The target is a nuclear transport factor 2 family protein from Sneathiella.

Target sequence: MENDQSKELIEGILGNIIEGKIEHVLPFLAEDVEVHICLGNQLYTDSFTATFMGHKGAMNFVTLHHHFLDLLKVIPTDFHQELNKVIVRGYLECRLTISGEKWISNWMQIWTFEGDQIRKIRMFSDFKQRATSKAPQTTRRLSSHISH

Starting binder: SVLFKIIIIARNFEAAKETAKRLVSTLLKVFNGGSPEPESVKIHADTDELTKYVAKLKNGRGIEVVIEKLPDGRARLEITFLDEDGAEIALNQ

A model of the two together, with the target as the first chain:
């Protein structure tokens, strides 16, 4: 698969996930897809990981993320394909739902393909940088997914 | 079967228990028809070094919680969200 074709596919899937159009994403996901979230040390934990299994798991991921994060910006900046994997890097700005605090994080995702279907997505964010000013409440919901 | 799993390494056993309480509360609010209370709770272990229980949701799904004290004094919290079949197995272990 050409680098440009993989980039366009992933951008489309991310867009559909952000807009809550999971039904447009499922046909591209393997039946046994895994979505992995890996967060570094943030507040009170040394590490946080989560794994969502299958199509039902992917749907649960979309449903659950709104309860932890409000995504204000999700900006991909770099795509790199090696064999059956595509590495996507970027940054995000989010608001923690429980505290209203605004955070900025670099993120990385590793997309693993099996044939023409996505078998695994690994999402990494470290949430190391807190915005220093009080963050205004926002109701804009162009993006509704947890960066992972 | 397993729908999803969350694993957290916490600084100690009490921190892990507190985190589990907050996470389970959120999962119930999201997946138990808005109700913060499970249909039932089956306790499998409750010691100073191991906590294990299963909360059954109204729709038959389950939340399994395992907290283990690690040799270095930290704790490993594992939360497993289960479909109806997985919940039945976990409740009867």
């Amino acid at each position: 698969m050409e680098n440009d074709q993989s980039k366009e596919l992933i951008e489309g899937i991310l867009g559909n996930i952000i807009e809550g159009k999971i039904e447009h994403v499922l046909p591209f996901l393997a039946e046994d897809v895994e979505v992995h979230i890996c967060l570094g040390n943030q507040l009170y934990t040394d590490s946080f990981t989560a794994t969502f299994m299958g199509h039902k798991g992917a749907m649960n991921f979309v449903t659950l993320h709104h309860h932890f994060l409000d995504l204000l910006k999700v900006i991909p900046t770099d795509f790199h394909q090696e064999l059956n994997k595509v590495i996507v890097r970027g940054y995000l700005e989010c608001r923690l739902t429980i505290s209203g605090e605004k955070w900025i994080s670099n993120w990385m995702q590793i997309w693993t393909f099996e044939g023409d279907q996505i078998r695994k997505i690994r999402m990494f964010s470290d949430f190391k940088q807190r915005a220093t000013s009080k963050a205004p409440q926002t109701t804009r919901r162009l993006s509704s997914h947890i960066s992972h | 079967s397993v729908l999803f799993k969350i694993i957290i390494i916490a600084r100690n056993f009490e921190a892990a228990k507190e985190t589990a309480k907050r996470l389970v509360s959120t999962l119930l609010k999201v997946f138990n028809g808005g109700s913060p209370e499970p249909e039932s709770v089956k306790i499998h272990a409750d010691t100073d070094e191991l906590t294990k229980y299963v909360a059954k949701l109204k729709n038959g799904r389950g939340i399994e919680v395992v907290i283990e004290k690690l040799p270095d004094g930290r704790a490993r919290l594992e939360i497993t969200f289960l479909d109806e079949d997985g919940a039945e197995i976990a409740l009867n272990q």

All structures and binding effects described here are computed predictions, and none has been measured.

The first mutant, R22Q, leaves predicted affinity about where it was. Arg22, in the binder's first helix, only grazes the target's Ile98, and the glutamine makes no lasting contact. The positive charge seems to contribute little, and the starting design remains the current lead.

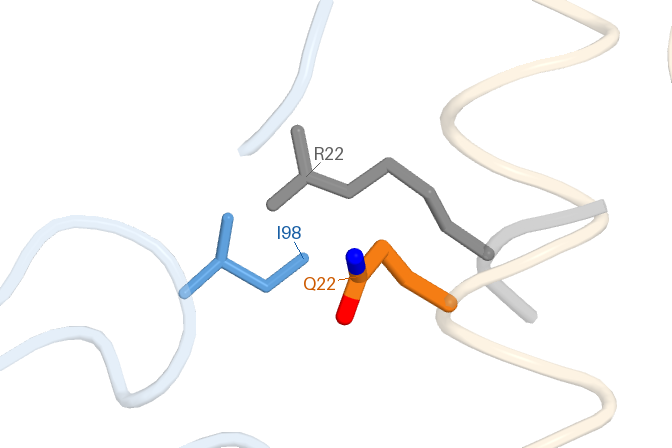
R22Q near target Ile98, with the old side chain in gray, the new one in orange and the target in blue. In every panel, a dashed line is a polar contact in that particular model; the text counts only contacts that most of the models share.

L27I comes out roughly level in the prediction and is not kept. Leu27, further along the same helix, rests against the target's Leu64. Isoleucine is just as large and similarly hydrophobic, but it branches closer to the backbone and has no steady partner on the target. That particular contact is apparently dispensable when the replacement is so similar.

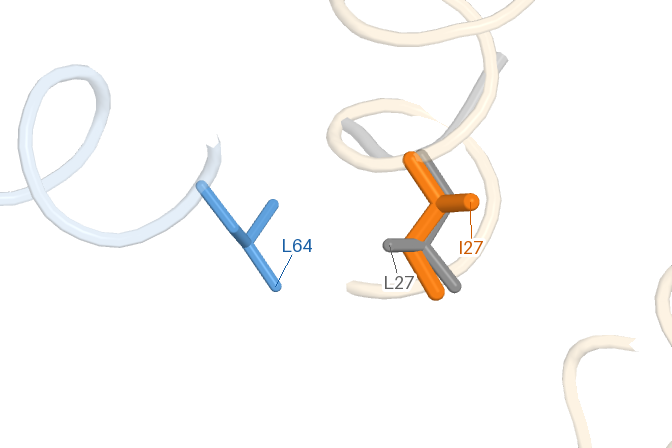
L27I beside target Leu64.

With T26V, expected affinity is again essentially unchanged, so threonine stays. In the binder's first helix, Thr26 lies against target His67, while valine, with a methyl in place of the hydroxyl, lies against target Phe68. The binder's Phe31 also loses touch with target Leu64, so the gain and the losses may cancel out.

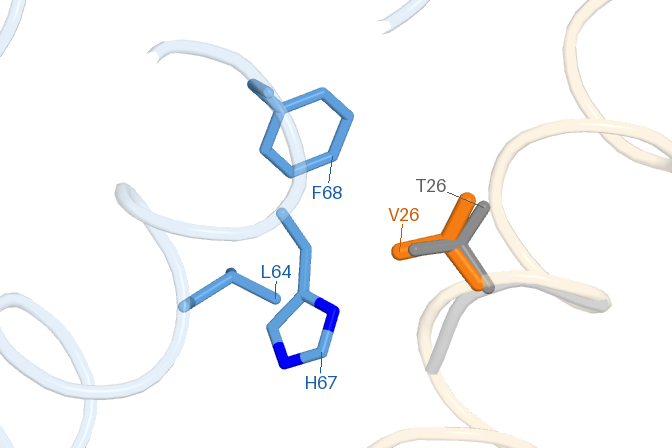
T26V with target Leu64, His67 and Phe68.

Predicted affinity falls sharply with F4W, and the change is dropped. Phe4 projects from the binder's first strand and touches Phe52 on a target strand as well as Asn60 and Leu64 on a target helix. With tryptophan, the binder can no longer be placed reliably. The larger double ring probably does not fit the space between that strand and helix.

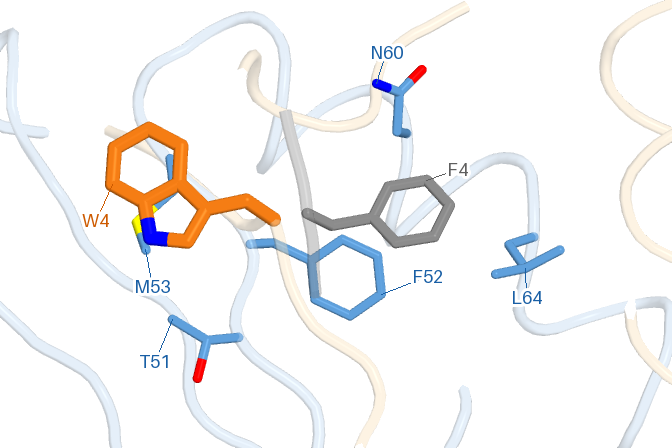
F4W laid onto the current lead's pose, with target Thr51, Phe52, Met53, Asn60 and Leu64.

R74L underperforms the current lead by a wide margin in silico. Arg74, on the binder's fifth strand, forms a salt bridge with target Asp46, and the leucine mutant has no dependable binding mode. Leucine can neither balance a carboxylate's charge nor hydrogen bond to it through its side chain, which suggests that this pairing is an important anchor.

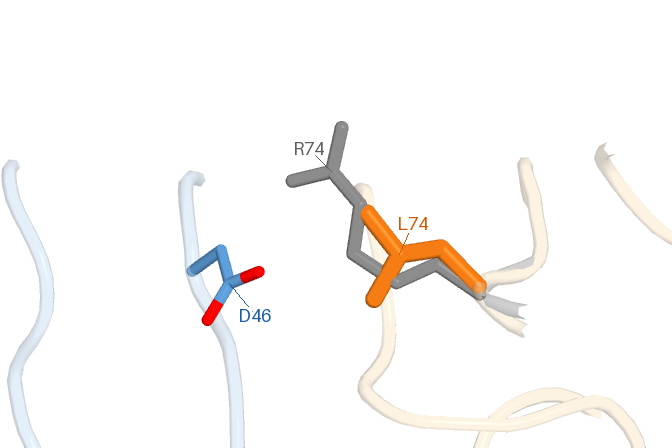
R74L superimposed on the current lead's pose, next to target Asp46.

L3S is expected to reduce affinity greatly, so it too is discarded. On the binder's first strand, Leu3 makes a backbone hydrogen bond with target Met53 and leans against target Lys56. The serine mutant yields no convincing complex. Serine could in principle make the same backbone bond, so the likelier loss is leucine's nonpolar bulk, which suits the hydrocarbon stem of a lysine.

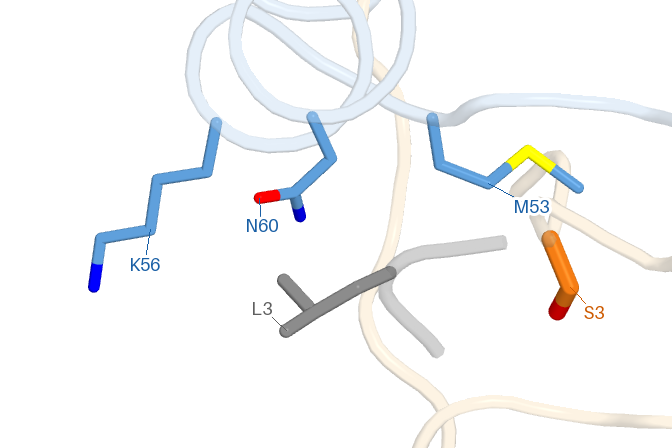
L3S laid onto the current lead's pose, with target Met53, Lys56 and Asn60.

The mutant L23Y comes out behind in the prediction. Leu23, in the binder's first helix, contacts target Phe68, and tyrosine reaches both Phe68 and Phe48. Elsewhere, however, binder Leu3 loses its backbone bond to target Met53, and binder Val30 comes off target Leu64. The bigger ring may gain its local contact by shifting the rest of the binder. Leucine stays.

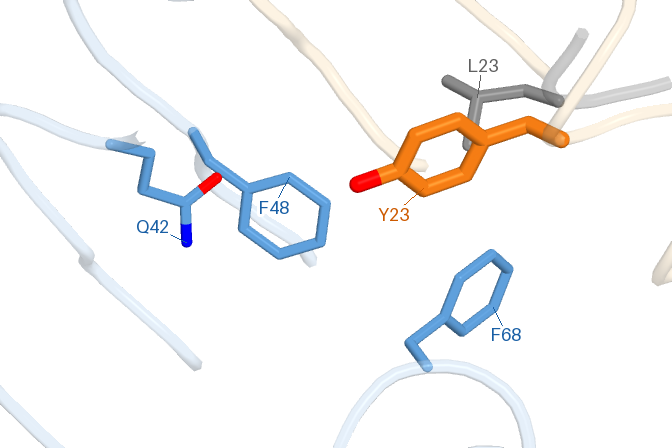
L23Y among target Gln42, Phe48 and Phe68.

For L27Y, predicted affinity falls steeply. Where the binder's Leu27 sat against target Leu64, tyrosine leaves the whole docking arrangement uncertain. Since isoleucine is tolerated here even without that contact, the trouble is probably the tyrosine itself, whose ring and hydroxyl may be too large or too polar for the site.

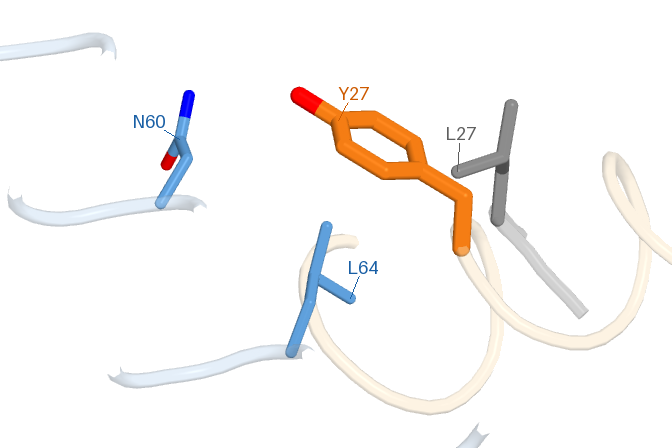
L27Y with target Asn60 and Leu64.

L3D lands far behind the current lead, still the starting design, in the prediction. No trustworthy pose replaces the one in which binder Leu3 meets target Met53 and Lys56. An aspartate might look like a natural partner for that lysine, but it is short and generally a poor strand former. Together with serine, it points to a need for a hydrophobic side chain here.

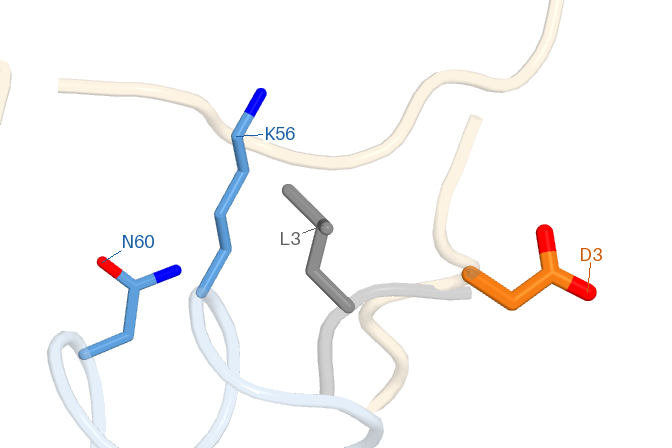
L3D near target Lys56 and Asn60.

F4Q underperforms severely in silico and is set aside. The binder gives up the ring that touches target Phe52, Asn60 and Leu64, and its position on the target becomes unclear. Glutamine is unlikely to be too bulky, so the more plausible problem is a flexible, polar amide in a largely hydrophobic spot.

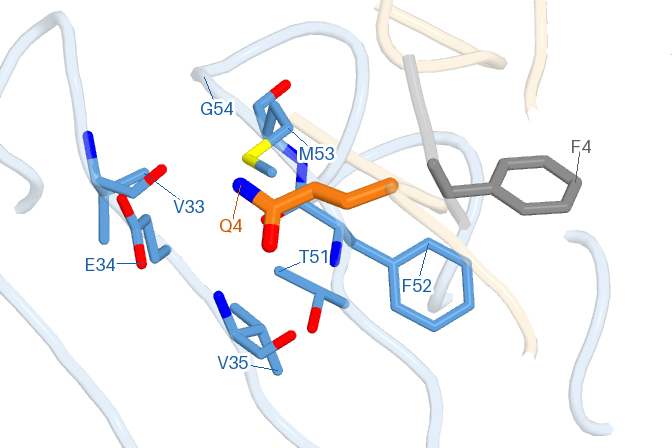
F4Q overlaid on the current lead's pose, with target Val33, Glu34, Val35, Thr51, Phe52, Met53 and Gly54.

With T19L, predicted affinity rises, and this mutant becomes the current lead. Thr19, in the binder's first helix, has no stable contact with the target, whereas leucine just brushes the target's Tyr44 and Thr45. Such light contact does not fully explain the gain. Leucine may cover a little more surface, and it also favors a helix more than threonine does, so it may steady the binder itself.

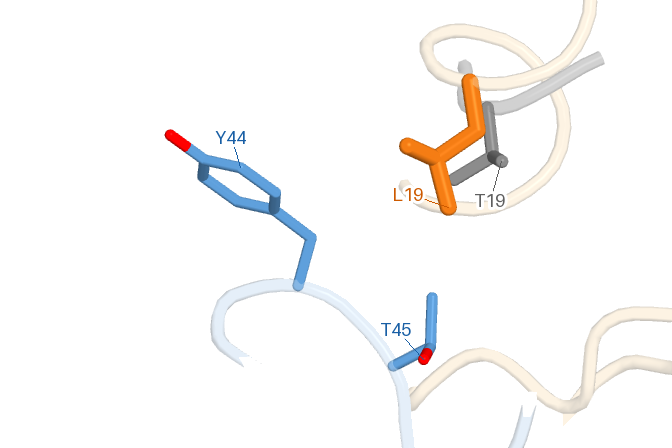
T19L beside target Tyr44 and Thr45.

F4L, made on top of T19L, is expected to reduce affinity and is not carried forward. At binder position 4, leucine still reaches target Phe52 but loses Asn60 and Leu64, and a new contact between binder Val2 and target Met53 does not make up the difference. Leucine seems to have suitable chemistry but too little reach. Of the side chains tried here, phenylalanine appears best shaped to span the target's strand and helix.

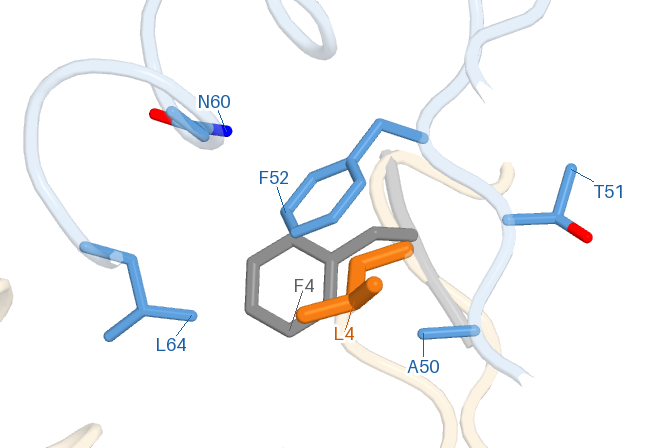
F4L with target Ala50, Thr51, Phe52, Asn60 and Leu64.

V30G comes out far behind in the prediction, so valine is retained. In the current lead, Val30 of the first helix presses on target His67, while glycine only skims Thr63 and His67. Binder Thr26 and Phe31 pick up contacts with target His67 and Thr63, respectively, but the binder's first strand suffers at both ends: Leu3 loses its backbone bond to target Met53, and Ile9 its packing against target Asp46. Glycine removes a side chain and tends to loosen helices, and either effect could unsettle the wider interface.

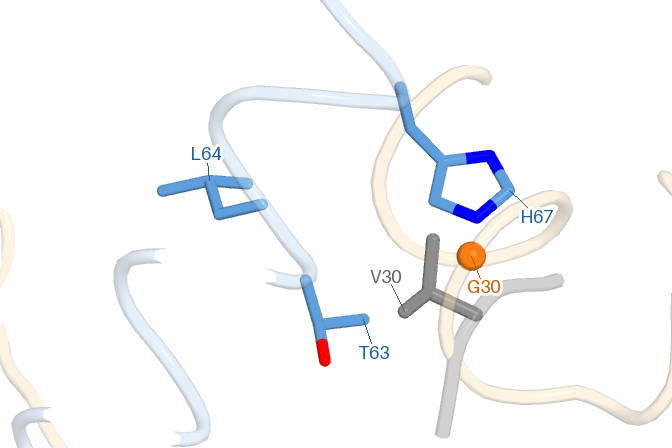
V30G facing target Thr63, Leu64 and His67.

R61E outperforms the current lead in silico. Arg61, on the binder's fourth strand, makes only glancing contact with target Asn60, whereas glutamate forms a salt bridge with target Lys56. Reversing the charge probably turns an unfavorable neighbor for that lysine into an attractive one. Unlike L3D, it supplies an acid while leaving the binder's Leu3 in place. The current lead now carries T19L and R61E.

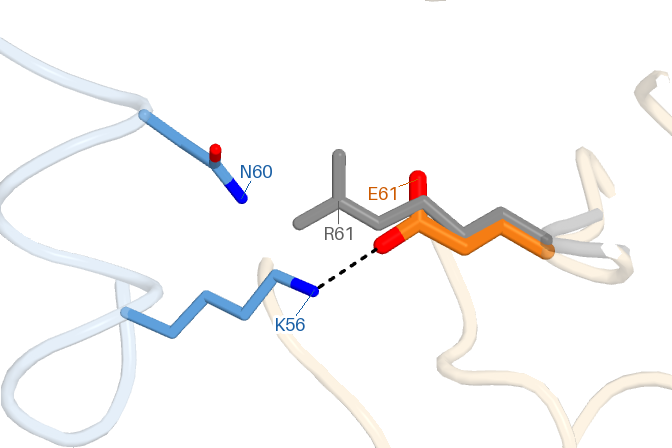
R61E with target Lys56 and Asn60.

Tried again on this background, R22Q makes no appreciable difference to predicted affinity and is not adopted. Neither arginine nor glutamine at this binder helix position holds a contact with the target, in keeping with the earlier neutral result.

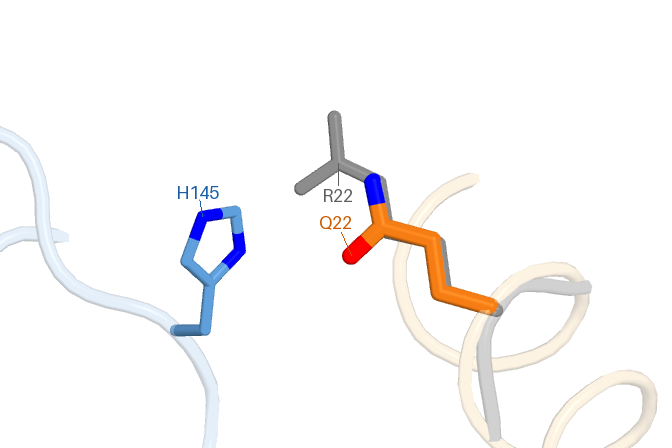
R22Q with target His145.

I7T performs about as well as the current lead in silico, and isoleucine stays. Both residues make the same backbone hydrogen bond from the binder's first strand to target Thr49. Threonine is more polar, but it shares isoleucine's strand-friendly branching, which may be enough where the contact runs through the main chain.

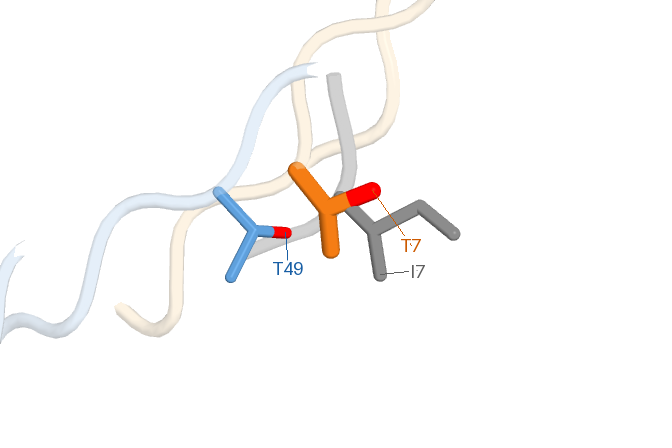
I7T across from target Thr49.

K5R is expected neither to enhance nor to reduce affinity noticeably, so it is left out. Binder position 5 pairs with target Thr51 through the backbone in both versions. Swapping one long, positive side chain for another apparently leaves that pairing undisturbed.

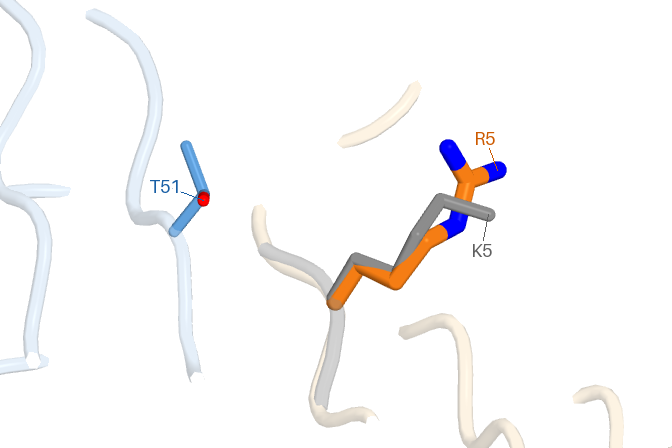
K5R across from target Thr51.

Predicted affinity holds about steady with K29L, and the current lead is unchanged. Neither lysine nor leucine at this point in the binder's first helix engages the target consistently. Extra hydrophobic surface presumably earns nothing when there is no partner to bury it against.

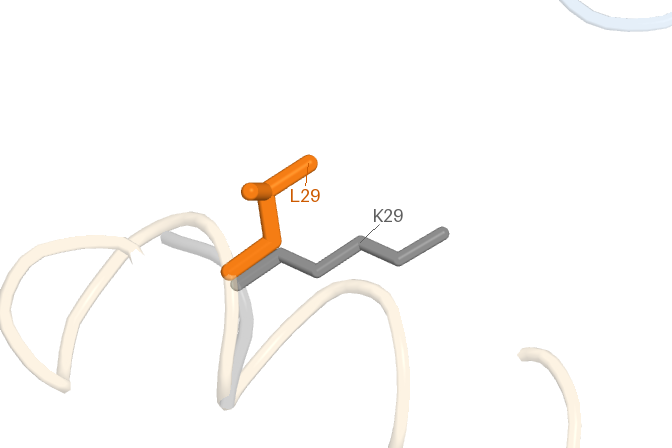
K29L, with no target residue close enough to be drawn.

The best design overall combines T19L and R61E, and it comes out far ahead of the starting binder in the prediction, with a confidently modelled interface.

Final binder: SVLFKIIIIARNFEAAKELAKRLVSTLLKVFNGGSPEPESVKIHADTDELTKYVAKLKNGEGIEVVIEKLPDGRARLEITFLDEDGAEIALNQ

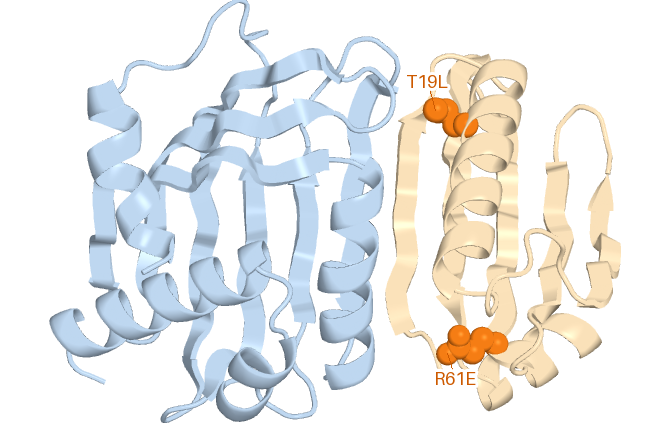
The whole final complex, with the target in pale blue, the binder in pale orange and the side chains from T19L and R61E as orange spheres.

For this target, the predictions favor a binder whose first strand pairs with a target strand, using backbone hydrogen bonds from binder Leu3 to target Met53, Lys5 to Thr51, Ile7 to Thr49, and Ile9 to Asp46 and Ser47. Binder positions 5 and 7 accept similarly shaped replacements. Position 3 favors leucine against target Lys56, and position 4 favors phenylalanine among target Phe52, Asn60 and Leu64. Binder Ile6 and Ile8 add hydrophobic contact with target Phe48, though neither is varied here.

Alongside that strand, the predictions favor medium-sized aliphatic side chains at binder positions 23, 27 and 30, facing target Leu64, His67 and Phe68, with binder Thr26 and Phe31 completing the patch. They also prefer leucine at binder position 19, near target Tyr44 and Thr45. Complementary charges flank the paired strand, with binder Arg74 meeting target Asp46 and binder Glu61 meeting target Lys56.

The binder changes to avoid, going by predicted affinity, are small polar residues at position 3, anything larger, smaller or more polar than phenylalanine at 4, tyrosine at 23 or 27, glycine at 30, and loss of the positive charge at 74. Positions 22 and 29 hardly engage the target, and the changes tried there make little predicted difference.